Engineering a nanobody against the ADP-ribose pyrophosphatase YjhB

Target, YjhB of the NUDIX family: MSVDPRVDPAVSCVFVCHDDAGRVLLARRGAGARDEPGTWDTGAGALEHGESFADAVRREVREEYTAAALDVQTIGVRNILRSGSHWVAVVNAVRVDPAAVAIGEPHKFDELGWFALDALPSPLHSQLPATIELFRAAAR

Starting nanobody: QVQLQESGGGLVQAGGSLRLSCAASGSTISGKPTTWYRQAPGKQREWVATMFTDRPPKYASSVEGRFTLSRDNAKNTVYLQMNSLKPEDTAVYYCNLAVGLKQYWGQGTQVTVSS

The two are predicted to dock like this:
Amino acid sequence: MSVDPRVDPAVSCVFVCHDDAGRVLLARRGAGARDEPGTWDTGAGALEHGESFADAVRREVREEYTAAALDVQTIGVRNILRSGSHWVAVVNAVRVDPAAVAIGEPHKFDELGWFALDALPSPLHSQLPATIELFRAAAR
Amino acid sequence: QVQLQESGGGLVQAGGSLRLSCAASGSTISGKPTTWYRQAPGKQREWVATMFTDRPPKYASSVEGRFTLSRDNAKNTVYLQMNSLKPEDTAVYYCNLAVGLKQYWGQGTQVTVSS
Repeated sequence: MSVDPRVDPAVSCVFVCHDDAGRVLLARRGAGARDEPGTWDTGAGALEHGESFADAVRREVREEYTAAALDVQTIGVRNILRSGSHWVAVVNAVRVDPAAVAIGEPHKFDELGWFALDALPSPLHSQLPATIELFRAAAR
Repeated sequence: QVQLQESGGGLVQAGGSLRLSCAASGSTISGKPTTWYRQAPGKQREWVATMFTDRPPKYASSVEGRFTLSRDNAKNTVYLQMNSLKPEDTAVYYCNLAVGLKQYWGQGTQVTVSS
């Protein structure tokens, strides 16, 4: 059973995957995306009953990107009230091995890319700038 | 130079069956997600089915129970078996292979279901 964020607050675990070269992994949202298709964003997944934040992130990174989460750090929480929906986003910085990364869920997004923080792609998902601000603050 | 070639489309009566094939070159299909989409005239491309690497395939509700994915790694080919076809299944069907960070598309094969 999943929570409908248009009825009740739902918890999402957001994961900013990064490498040793100062880059972040973003996905271009596909035509089947819940909102804002064609925009670039991090990955995210709903928290399941009984999961810690780190376990949810490990599961989702494996599912979406085929990669192991090598280091998971919760870096903030965002309370998102948009367009009749309510998401509580638990934001995590996640180190991954770039060589292990591949598209795991092709029906959700059509491309992955590695980007330096000063050279992000366009267009961005409306929520990505706030997520990246948390990541920048934590990377110090 | 990943290339995908769909085949097996054609004209069929409602209630009939077709098997679409998607032959890949420039990459193996083994260990990689594959997806079928379709596009009817004047409509947006819609997701039909995905074969994952680590879990059971998923199907759009409109085709579940009627369509079945399979693969033959030796022939580097993915199949979509389409049974109990309906006129609303009429579309160009496209296969897609996810390789690394990108997805690759075939040119499509026409399926026409007459009533």

The site centers on a target loop, V101 to H107, and the strand at D110 to L112. The binder's CDR3 runs alongside them, with G100 and L101 making backbone hydrogen bonds to target I103 and L112. Binder P33, Y37, W47, T50 and F52 gather around target P106 and H107, while binder R55 forms a salt bridge with target E105.

Residues are numbered sequentially along each chain, not by an antibody scheme, and belong to the binder unless marked as the target's. All structures and outcomes here are computed, and none has been tested by experiment. Each design is compared with its parent, the best design up to that point.

Design 1. Carrying K58E+N96G+K102R, the binder is predicted to bind more readily. The replaced residues explain little: position 58 in CDR2 only grazes target H107, 96 makes no lasting contact, and 102 in CDR3 stays at the fringe of target I103, D110 and E111. Nearby, however, Q103 gains a backbone hydrogen bond with target D110, which may secure CDR3 against the strand. This design becomes the parent.

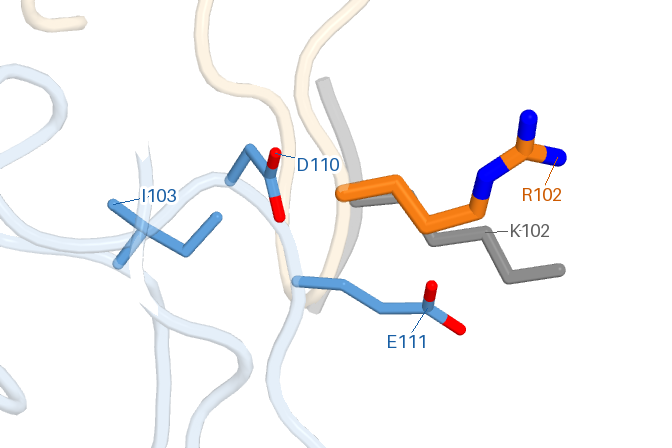
K102R beside target I103, D110 and E111, with the old side chain gray, the new one orange and target residues blue. Throughout, dashed lines are the polar contacts of just the one model drawn; some don't hold up in repeat predictions, and the text doesn't count them.

Design 2. After G100R+Q103R, the predicted affinity is about the same. R100 keeps the backbone bond to target I103 and reaches the backbone of target A99 and V101. R103 adds a salt bridge with target D110 but gives up a hydrogen bond to target F109. The new bonds may merely offset the cost of immobilizing long, flexible side chains. The parent stays.

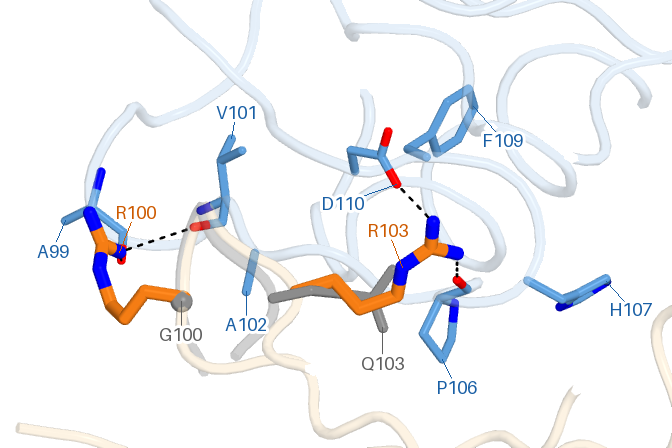
Q103R and G100R near target A99, V101, P106, F109 and D110.

Design 3. The computed outcome of T50D+L101I+R102E is a large loss of binding. D50 in CDR2 adds hydrogen bonds to target H107, and I101 keeps leucine's contacts, so the contacts alone do not explain it. Partly burying a charge at 50 could be costly, as could placing E102 near the acidic target D110 and E111. The replacements are dropped.

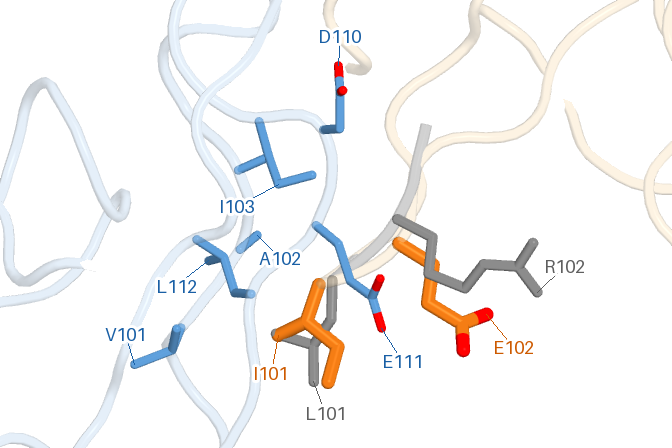
L101I and R102E near target V101, D110, E111 and L112.

Design 4. The K32N+T35V variant's predicted affinity increases. Position 32 in CDR1 has no stable contact in either form. V35 rests against target P106 and H107, which threonine only brushed, and its nonpolar surface plausibly suits their rings. T50 also gains a hydrogen bond to target H107, and W47 reaches target G32. The pair passes into the new parent.

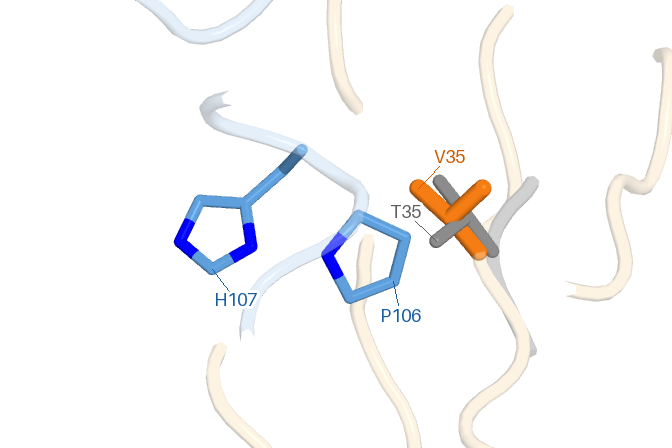
T35V beside target P106 and H107.

Design 5. With T34A+T50Y, the modelled association seems to deteriorate sharply. Position 34 in CDR1 is marginal to target P106 before and after. Y50 still touches target H107 but loses threonine's hydrogen bond to it and the contact with target P106. The ring is probably too large for this spot. The parent is kept.

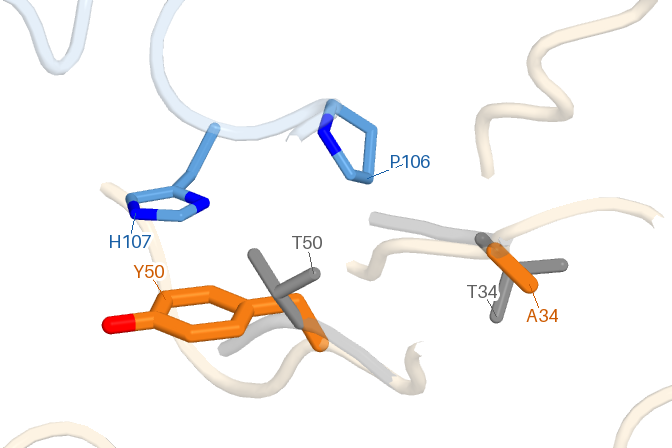
T50Y and T34A beside target P106 and H107.

Design 6. According to the structural model, E58G+G100L+L101I+R102L greatly decreases binding. No reliable placement of the binder emerges, so new contacts cannot be read. Three consecutive replacements fall where CDR3 bonds to the backbone of target I103 and L112, and together they may disturb that pairing. None is retained.

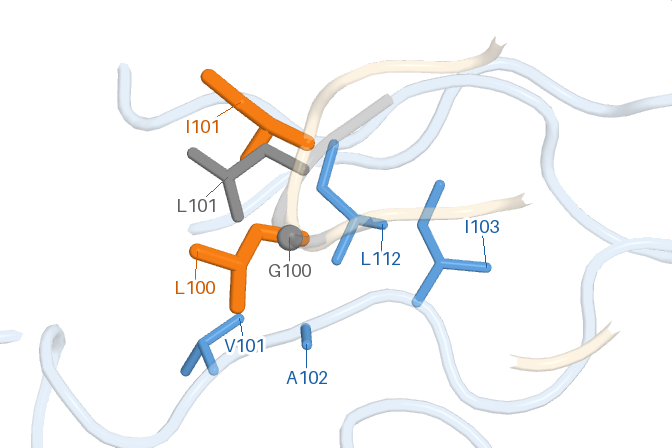
L101I and G100L, overlaid on the parent's pose, near target V101, I103 and L112.

Design 7. Carrying T50V+G100F+R102N+Q103Y, the binder is expected to bind far less readily. Valine resembles threonine in shape and keeps its packing, but has no hydroxyl for target H107. Y103 loses glutamine's hydrogen bonds to the backbone of target P106, F109 and D110. F100 preserves the bond to target I103, and N102 remains peripheral. The lost polar contacts are a likely cause, and the parent stands.

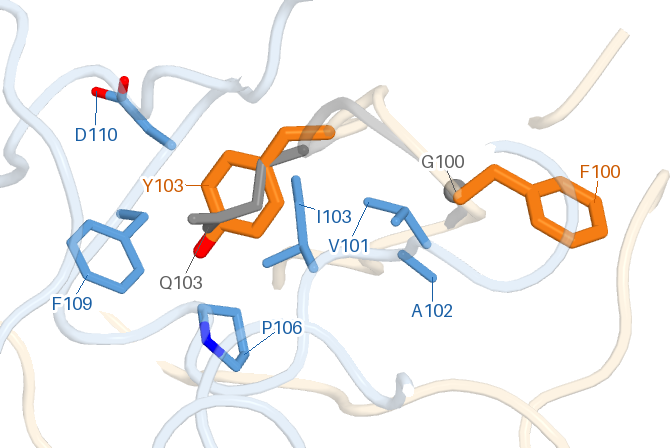
Q103Y and G100F near target I103, P106, F109 and D110.

Design 8. After R55N+G100A, the predicted affinity is lower. A100 retains the backbone bond to target I103. The visible change is in CDR2, where arginine lay against target E63 and paired with target E105, whereas the short, neutral asparagine holds neither. This suggests that the acidic patch favors a long, positive side chain. The design is set aside.

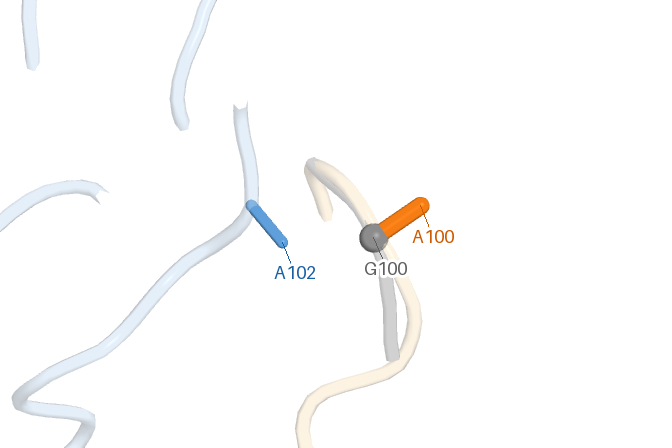
G100A beside target A102.

Design 9. The computed outcome of G31N+G100R+Q103R is a loss of binding. N31 in CDR1, like the glycine, makes no lasting contact. The arginines again reach the backbone of target A99 and the charge of target D110, while W47 loses target G32. The cause is unclear, but as in design 2, extra bonds bring no advantage. The parent is unchanged.

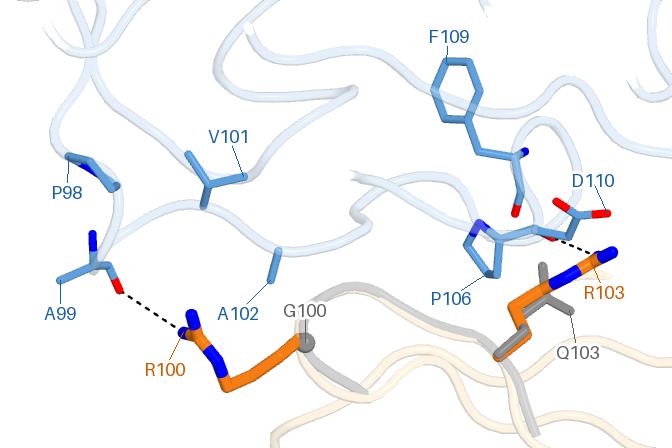
Q103R and G100R near target A99, P106, F109 and D110.

Design 10. The G31N+V35T+F52L+Q103S variant's predicted affinity increases. Serine gives up glutamine's reach to target P106 and F109, but keeps the backbone pairing with target D110 and adds a hydrogen bond to that residue's backbone. L52 in CDR2 releases target H107 and stays against target E105, while R55 gains a salt bridge and a hydrogen bond with target E63. The smaller side chains may let both loops settle closer. N31 remains out of contact, and the restored T35 only skims target P106 and H107. All four go into the new parent.

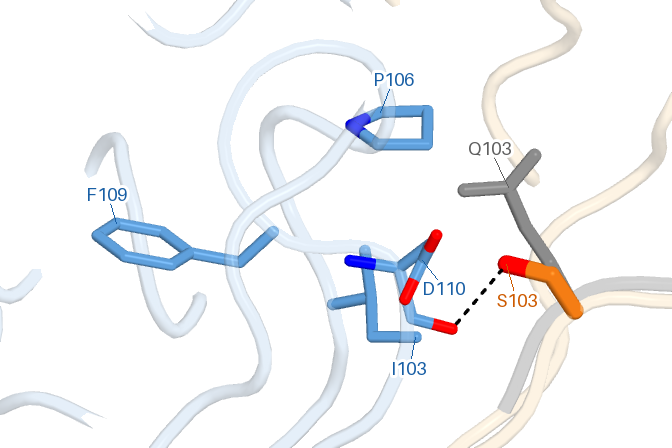
Q103S near target I103, P106, F109 and D110.

Design 11. With T50A+S103D, the modelled association seems to deteriorate severely. The model finds no dependable binding arrangement, so any explanation rests on the parent's contacts. Alanine removes the hydroxyl that bonded to target H107, and aspartate would put a negative charge beside target D110. Either could be responsible, and both are discarded.

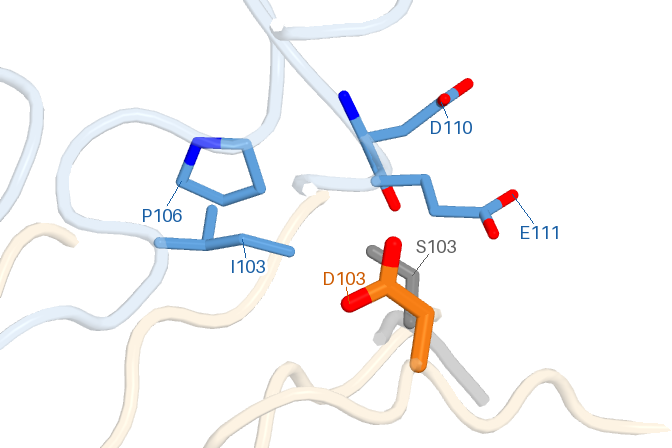
S103D, overlaid on the parent's pose, near target I103, P106, D110 and E111.

Design 12. According to the structural model, T35V+L101Y leaves binding essentially unaffected. V35 again lies against target P106 and H107. Y101 keeps leucine's contacts with target V101 and L112, extends to target G113 and W114, and hydrogen bonds to target W114 and the backbone of target P98. There appears to be room for a ring here, but the wider contact brings no net benefit. The parent stays.

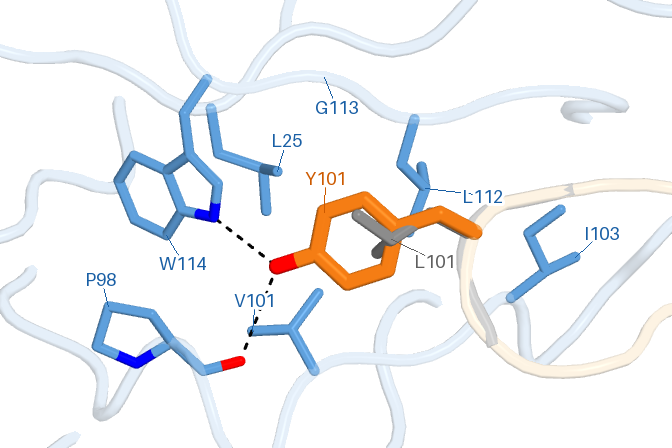
L101Y among target P98, V101, L112, G113 and W114.

Design 13. Carrying R55K+A98S+G100I, the binder is predicted to bind far less readily. Lysine preserves the charge yet loses the salt bridges with target E63 and E105, suggesting that arginine's reach and forked tip matter. S98 in CDR3 keeps target I103 but loses target P106, and I100 retains its backbone bond. T50 also loses its hydrogen bond to target H107, and W47 leaves target A31 and G32. Nothing is carried forward.

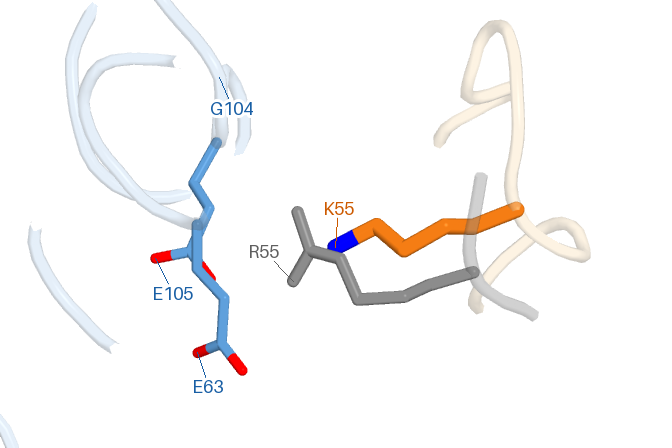
R55K near target E63, G104 and E105.

Design 14. After T50H+S103F, the predicted affinity is much lower. H50 still hydrogen bonds to target H107 but loses target P106, so that bond alone seems insufficient. F103 touches target P106 and D110 but, like tyrosine in design 7, forfeits the backbone pairing with target D110. W47 again leaves target A31 and G32, consistent with bulky rings displacing the binder. The parent is kept.

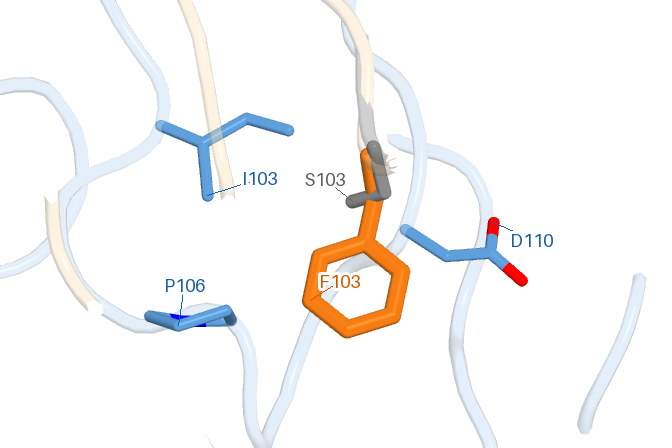
S103F near target I103, P106 and D110.

Design 15. The computed outcome of T35A+E58W+G100E+L101F is a large loss of binding. W58 trades glutamate's hydrogen bond to target H107 for contact with target E105, removing a close approach of like charges. A35 touches only target P106, E100 keeps its backbone bond, and F101 spreads to target A102 and W114. Meanwhile T50 loses target P106, and W47 loses target A31 and G32. A looser hold around the target loop may outweigh the gains, and the parent stands.

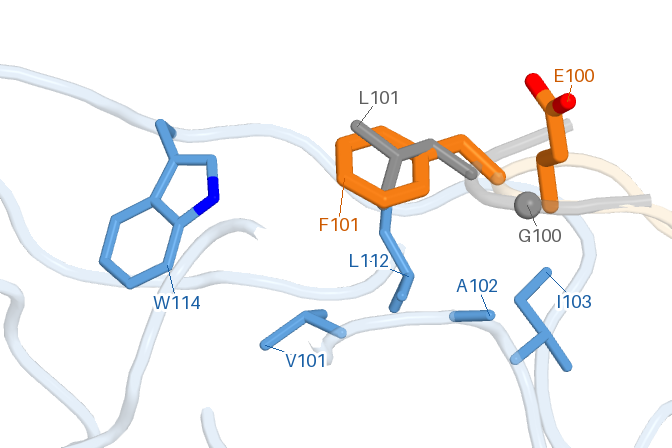
L101F and G100E near target V101, A102, I103, L112 and W114.

The best design overall is design 10, which differs from the start by G31N+K32N+F52L+K58E+N96G+K102R+Q103S. Its interface is modelled with confidence, and it is predicted to bind far better than the starting nanobody.

Final nanobody: QVQLQESGGGLVQAGGSLRLSCAASGSTISNNPTTWYRQAPGKQREWVATMLTDRPPEYASSVEGRFTLSRDNAKNTVYLQMNSLKPEDTAVYYCGLAVGLRSYWGQGTQVTVSS

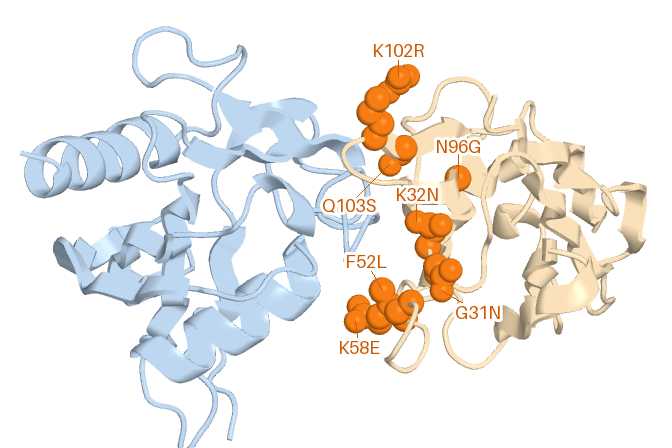
The final complex, with the target pale blue, the binder pale orange and side chains that differ from the start as orange spheres.

Because replacements always come in groups, the preferences of single positions are inferred. Along the target's loop and strand, the predictions favor backbone pairing of binder 100, 101 and 103 with target I103, L112 and D110. Glycine suffices at 100, where no larger residue accompanies a gain. Position 101 suits leucine, or tyrosine, against the nonpolar target V101 and L112. Position 103 does best with a small, polar serine, and aromatic or acidic residues there appear only in large predicted losses.

Around target P106 and H107, the predictions favor threonine at 50, which combines compact packing with a hydrogen bond; every design that replaces it fares far worse. Y37, W47, E58 and a small A98 complete that surface. Target E63 and E105 are best met by arginine at 55, rather than lysine or asparagine, with leucine nearby at 52. The changes to avoid are added bulk at 50 and new negative charge near target D110.